# Interface substitutions in a minibinder against a DUF5085 domain-containing protein

The target was a DUF5085 domain-containing protein from Bacillales.

Target sequence: MVNPKDSIKYTSVVSRKYYFYYKDLEQHLSDFMSDVFKLKATIKGPLFYSINNIPLDEKMHAEFFIPIQEDYLDVTEDMHFHSYFCIDRMISTCDLADYEASTETSYGELLHYMESNYLRQTTPIFHIVSGDRTLPYLFIKIGVSAQSAEEIWL

Starting binder sequence: MKLTKEEIIDILENYDLDSLFIDVKGKTITFLQFEKYAKEFLDELSPKNKRKAKRVLKIRKKVPRVVFKLFL

The two are predicted to dock like this:
Amino acid sequence: MVNPKDSIKYTSVVSRKYYFYYKDLEQHLSDFMSDVFKLKATIKGPLFYSINNIPLDEKMHAEFFIPIQEDYLDVTEDMHFHSYFCIDRMISTCDLADYEASTETSYGELLHYMESNYLRQTTPIFHIVSGDRTLPYLFIKIGVSAQSAEEIWL
Amino acid sequence: MKLTKEEIIDILENYDLDSLFIDVKGKTITFLQFEKYAKEFLDELSPKNKRKAKRVLKIRKKVPRVVFKLFL
């Protein structure tokens, strides 16, 4: 189930970091997409997002990403335009269900794989929203590197 | 480095984070390790930190569902 050799590679990606209470996630995600459309961008790939912290007191730090067709976009100060967004050396799972238990299982599989293969996590956990209403799925990807000798021993 | 049970409990009781990694007294763990340890040692935490850990675990489970709802 774990893909041992995966990556995230897109050109022309718009992103924005968000700091919010979890209850407001839906609003912020909608606002992000609305702002991208207001900039006259044409979507060319999936929405993906990272969770950059453990949400203490329900305050989340997240970053939303969307690939666009345009080779340049004059973004607002709080948005970022990436000519090339690339993370090599990732492991991943595919979650075919949108139920809470499926995500927990996927995270556990990734952690078990890293422990069993002497890998350490080097990036936040990325979630790539894929499929359609008929066959929705989520890729869960994390960047990895080999553990050092000290890490393996202890 | 392998963490002892006491070190793990200390991390779960004293974390304060803005980043991917939790660093307490020079010991670090990742998001995935936090979820594993929080589940494993939940009943050994103070009432305050037990409630916090439960909320974190619940929020992490719900995020993908909300995103699916909005974008699929």

All structures and binding effects described here were predicted by computation, and none was measured.

## 1. R60I

Binder R60, in helix 3, packed against target Y107. R60I was a predicted gain for binding and became the running best. Isoleucine kept Y107 and added target I51 and P55, suggesting that this nonpolar patch suited a hydrocarbon side chain better than a charged one.

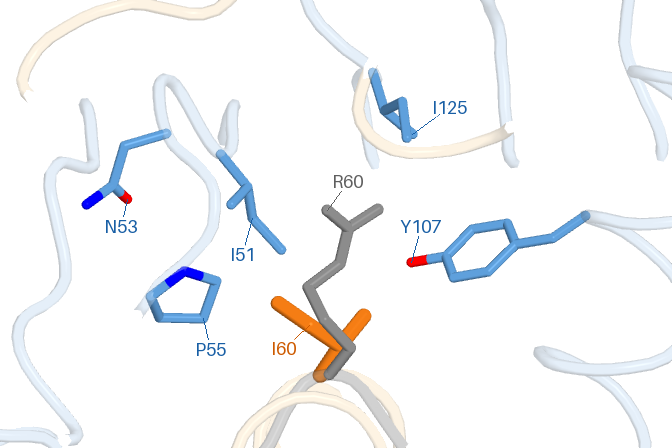
R60I near target I51, P55 and Y107, with the old side chain gray, the new one orange and target residues blue. Each close-up shows one of several predicted models, with close polar atoms joined by dashes; some don't hold up in repeat predictions, and the text doesn't count them.

## 2. L70I

Binder L70, late in helix 3, lay against target E26 and L29. The L70I change seemed to do nothing for predicted binding and was not kept. Isoleucine touched the same residues, so the site apparently tolerated either branching pattern.

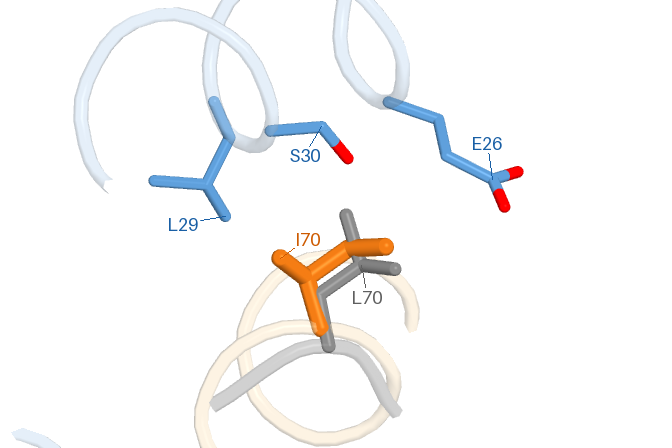
L70I beside target E26, L29 and S30.

## 3. F34L

Binder F34, in helix 2, rested on target I54. Predicted affinity following F34L decreased relative to the running best, and the swap was dropped. The mutant could not be placed reliably on the target, leaving its contacts unknown. The larger ring may have supported this part of the interface or the binder's own fold.

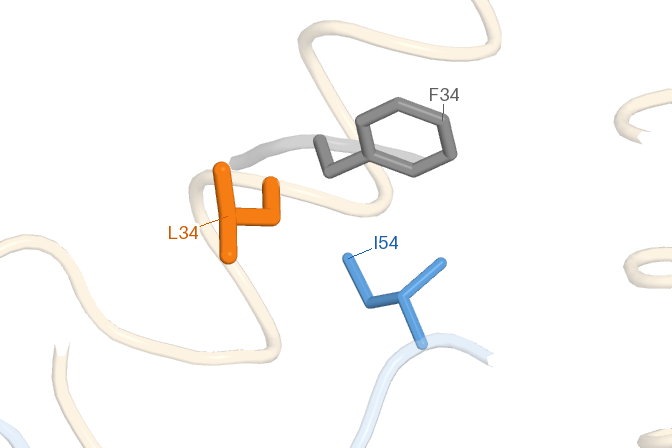
F34L with target I54.

## 4. D18N+Q33N+K52R

Binder loop residue D18 grazed target Y19, N53 and H61, and Q33 in helix 2 grazed target L111. K52 in helix 3 packed on target L56 and formed a salt bridge with D57. Upon these swaps, the complex was predicted to form less readily, and they were discarded. N18 hydrogen-bonded to H61 and N33 packed on L111, but R52 only brushed its partners. The lost salt bridge may have contributed, as may binder I60 losing target I51 and P55.

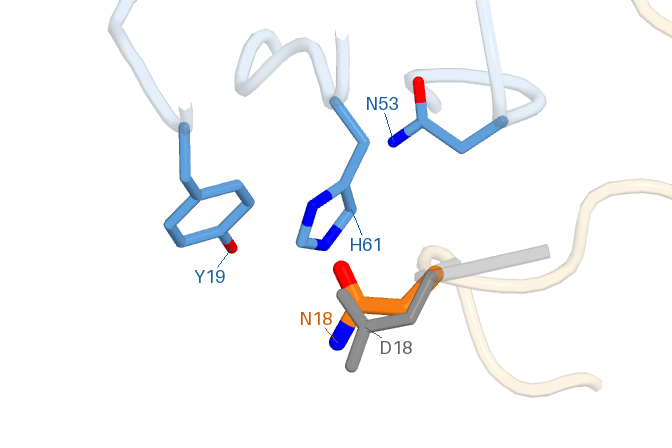
D18N near target Y19, N53 and H61.

## 5. L17S+L20I+K61S+V67I

In the binder loop, L17 packed on target L56 and L20 on P124, with backbone hydrogen bonds to N53 and N52, respectively. In helix 3, K61 touched target E100 and formed a salt bridge with E104, while V67 touched L29, Y49 and V129. The combination appeared to help predicted binding and became the running best.

S17 hydrogen-bonded to the backbone of target L56, D57 and K59, and I20 packed on N52 and H61. S61 gave up the salt bridge, and I67 kept L29 and Y49. A small hydroxyl side chain plausibly suited the target's loop backbone, but no swap was tested alone.

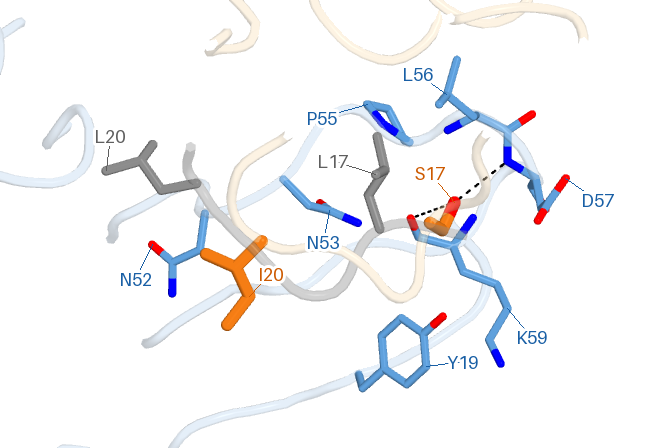
L17S and L20I near target Y19, N52, N53, L56, D57 and K59.

## 6. I60F

Binder I60 now touched target P55 and Y107, having lost I51. The I60F variant was expected to gain affinity and was carried forward. Phenylalanine reached all three, and binder I20 formed a backbone hydrogen bond with target N52, although S17 lost its bonds to L56, D57 and K59. The progression from arginine through isoleucine to phenylalanine suggested a site that rewarded nonpolar bulk.

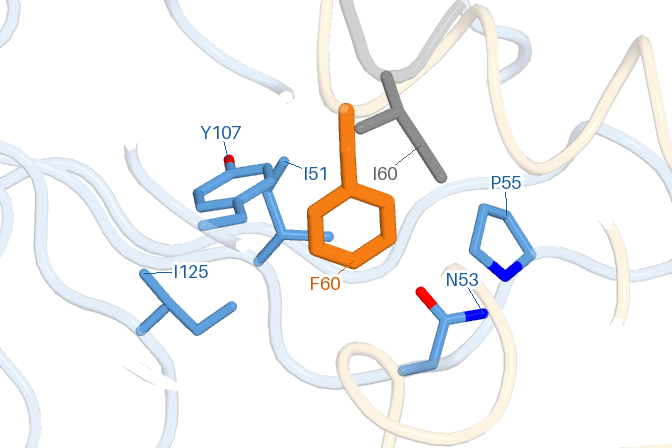
I60F among target I51, P55, Y107 and I125.

## 7. I59T+V66A+F68Y+L72I

In binder helix 3, I59 touched target Y22, P55, E58 and M60; V66 touched L25 and E26; and F68 touched A97, V129 and P136 through L138. Terminal L72 lay on target D132, R133 and P136. This mutant was a predicted loss for binding and was set aside.

T59 retained only M60, A66 touched only Y22, and I72 made just a backbone hydrogen bond to R133. Y68 bonded to the backbone of S130 and Y137 but lost A97 and L138. The combined loss of packing probably outweighed the polar gains.

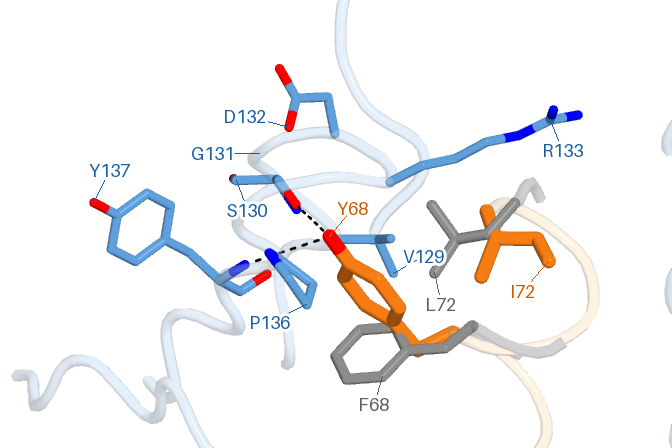
F68Y and L72I near target V129, S130, D132, R133, P136 and Y137.

## 8. T30I+L32V+F34M+Y37M

Binder loop residue T30 touched target Q121. In helix 2, L32 packed on target Y107, L111 and I125, F34 lay on L56, and Y37 grazed E115. The changes seemed to hurt predicted binding severely and were dropped. No dependable binding geometry emerged. As with F34L, the ring at position 34 had been removed, though a shortened residue 32 or the other swaps could also have mattered.

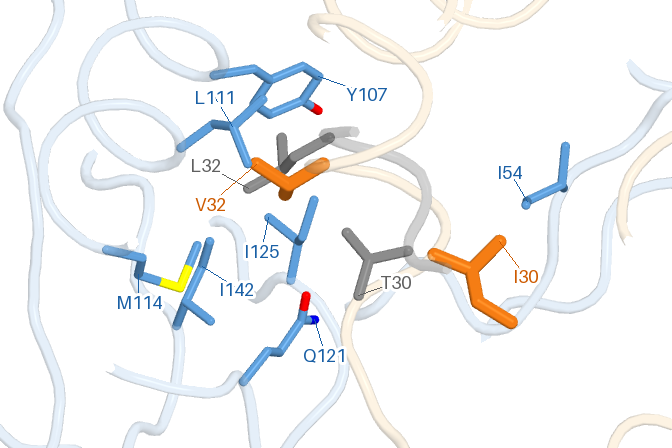
L32V and T30I with target Y107, L111, Q121 and I125.

## 9. E35M

Binder E35, in helix 2, made only glancing contact with target E104 and Y107. Modelled affinity following E35M fell below that of the running best, which was retained. Methionine packed on Y107, and binder F34 gained target I54. These added contacts did not explain the decline.

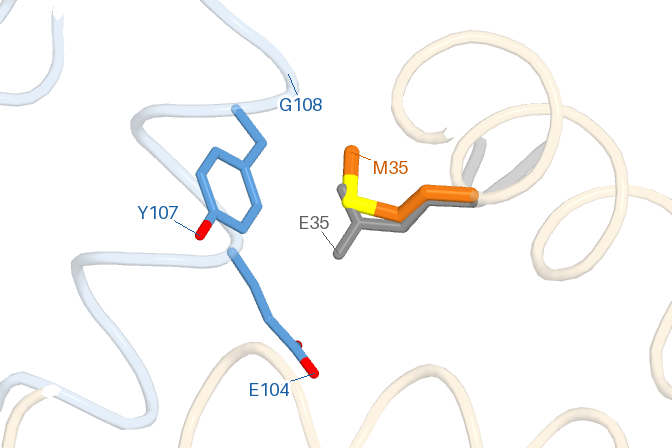
E35M beside target E104, Y107 and G108.

## 10. I22M+K62M+V63F+K69M

Binder I22, in the strand, touched target I54. In helix 3, K62 lay on target Y22, V63 touched Y22, L25 and Y49, and K69 grazed E26. With these swaps, the complex was predicted to form about as readily, so the running best stood.

Binder M22 and M62 kept the same partners, while M69 had no consistent contact. F63 lost target Y22 but added F20, I51 and M60. There appeared to be room for a ring, without net benefit in this combination.

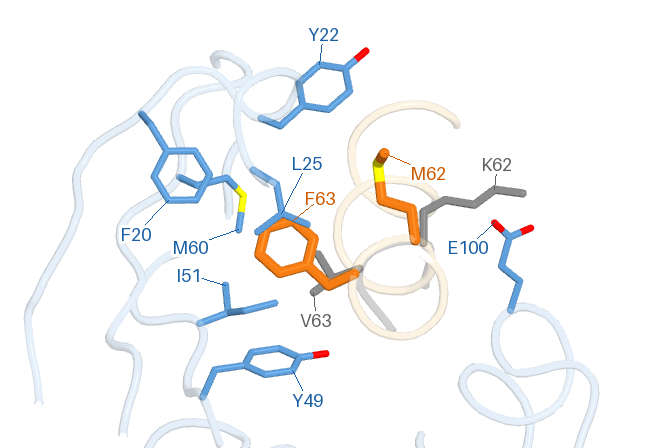
V63F and K62M near target F20, Y22, L25, Y49, I51 and M60.

## 11. L32I+L70R

Binder L32 sat against target Y107, L111 and I125, and L70 against E26 and L29. This pair appeared to hurt predicted binding and was not adopted. Both new residues kept those partners, and R70 added a salt bridge with target E26 and a hydrogen bond to S30. However, binder F60 lost target Y107 and binder I67 lost V129, so disturbed packing may have outweighed the new bonds.

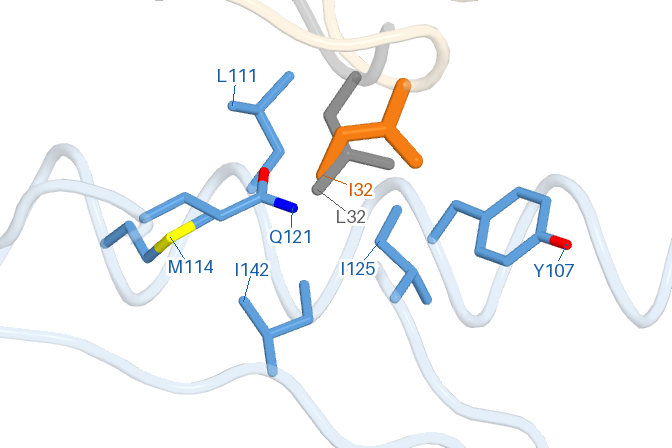
L32I among target Y107, L111, M114 and I125.

## 12. E35R+F71L

Binder E35 lay at the margin of target E104 and Y107, while F71, at the end of helix 3, touched L29, M33 and L47. The double mutant was expected to gain affinity and became the running best.

R35 packed on Y107 and engaged E104 through a salt bridge and a hydrogen bond to its backbone. Binder S61 also bonded to E104, and L71 kept L29 and L47. Since neutral methionine had not helped at position 35, a complementary charge was a plausible cause, although F71L was not separated from it.

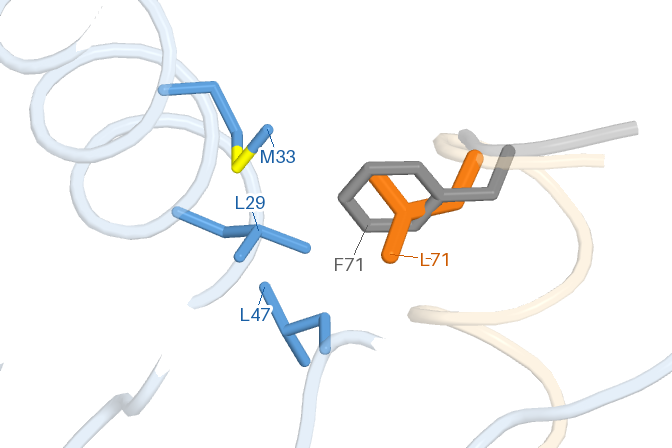
F71L near target L29, M33 and L47.

## 13. I11W+F31Y+L32F

Binder I11, in helix 1, touched target L56. In helix 2, F31 touched target I54 and Y107, and L32 touched Y107, L111 and I125. The triple swap was a predicted loss for binding and was discarded.

F32 additionally reached target L110, M114, Q121 and I142, but Y31 shifted to I125 and W11 found no stable partner. Binder S19 lost its backbone hydrogen bond with target I54. The added bulk may have displaced the adjoining loop.

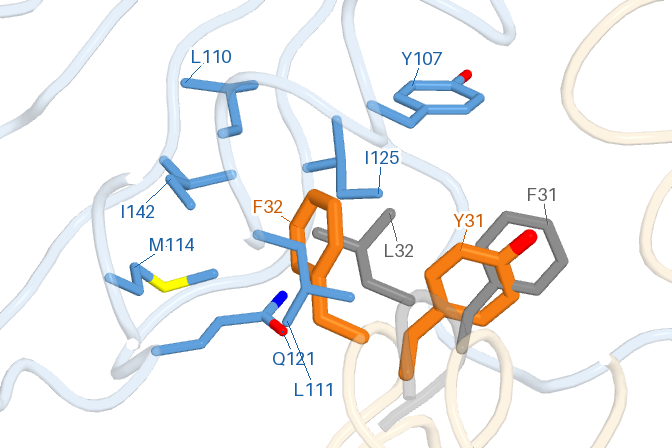
L32F and F31Y near target Y107, L110, L111, M114, Q121, I125 and I142.

## 14. D18A+R35F+K39N+S61K

Binder D18 packed on target H61. R35 and K39 formed salt bridges with target E104, while S61 hydrogen-bonded to it and touched E100. These changes seemed to hurt predicted binding greatly and were not kept.

A18 lost H61, F35 offered only packing on E104 and Y107, and N39 made a hydrogen bond to E104. K61 supplied a salt bridge there, but this apparently could not compensate. The backbone bond from binder S19 to target I54 also disappeared, as did binder F60's contact with Y107, leaving several possible causes.

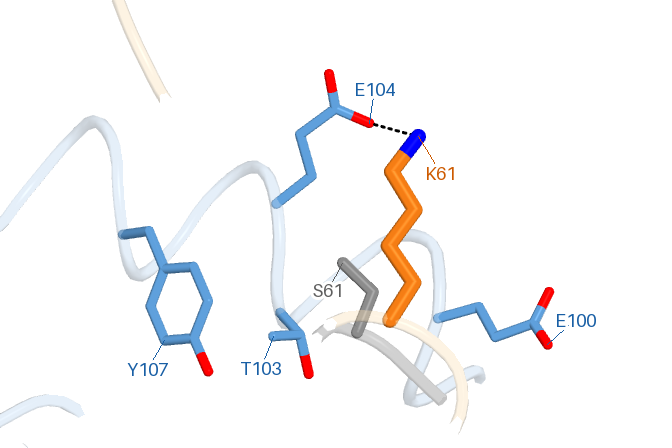
S61K beside target E100, T103, E104 and Y107.

## 15. L57I+P64A+V66L

In binder helix 3, L57 grazed target E104, P64 packed on L138, and V66 touched L25. Computed affinity following these swaps increased over the running best, and all were carried forward.

I57 remained peripheral, A64 made a backbone hydrogen bond to target Y49, and L66 spanned Y22 and L25. Binder F60 also gained target I125. Replacing proline restores a backbone NH and may have regularized the helix, while leucine offered greater reach, but their contributions were not separated.

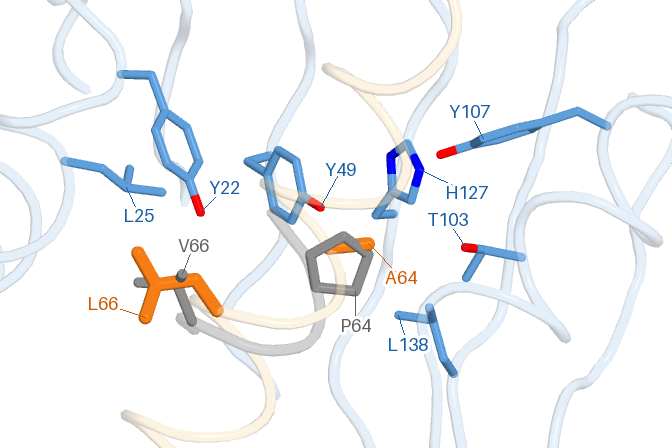
P64A and V66L near target Y22, L25, Y49 and L138.

## 16. Y15V

Binder loop residue Y15 only brushed target L56. With Y15V, the complex was predicted to form about as readily, and the swap was not retained. Valine packed on L56, but this peripheral contact apparently added little.

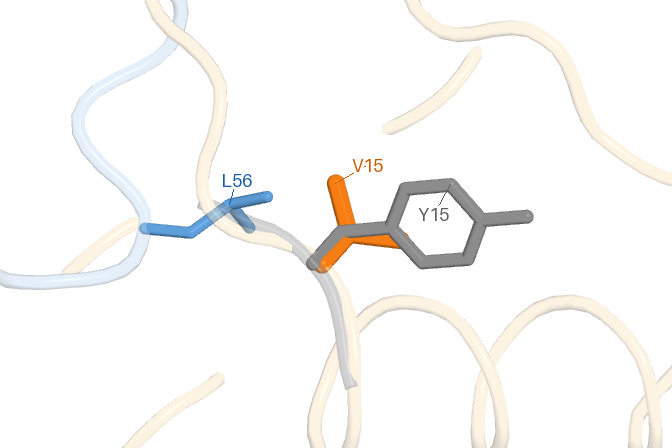
Y15V beside target L56.

## Final design and target preferences

The best design was mutant 15, carrying L17S+L20I+E35R+L57I+R60F+K61S+P64A+V66L+V67I+F71L. It was predicted to bind far better than the starting binder, with a confidently modelled interface.

Final binder sequence: MKLTKEEIIDILENYDSDSIFIDVKGKTITFLQFRKYAKEFLDELSPKNKRKAKRVIKIFSKVARLIFKLLL

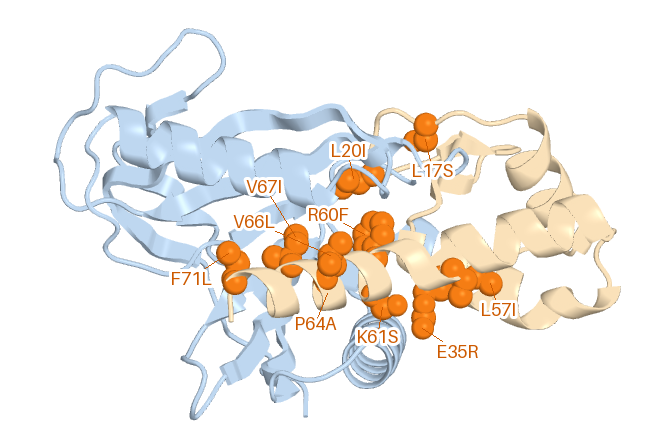
The final complex, with the target pale blue, the binder pale orange and side chains differing from the start as orange spheres.

The predictions favored a largely nonpolar face on binder helix 3. The clearest preference was for phenylalanine at position 60, against target I51, P55, Y107 and I125. Aliphatic side chains at binder positions 59, 63, 66, 67, 70 and 71 covered target Y22, L25, L29, L47, Y49 and M60, while binder F68 and L72 packed around P136. In helix 2, the predictions favored keeping L32 against target Y107, L111 and I125, and F34 beside the I54–L56 loop.

Favored polar features, whose individual contributions remained uncertain, were binder R35 and S61 facing target E104, backbone pairing of binder S19 and I20 with target I54 and N52, and alanine at binder position 64 bonding to Y49.

The predictions argued against replacing binder F34 with leucine or E35 with methionine. Less directly, they disfavored shrinking residues 59 and 66, crowding positions 31 and 32, and adding polar contacts at the expense of existing hydrophobic packing.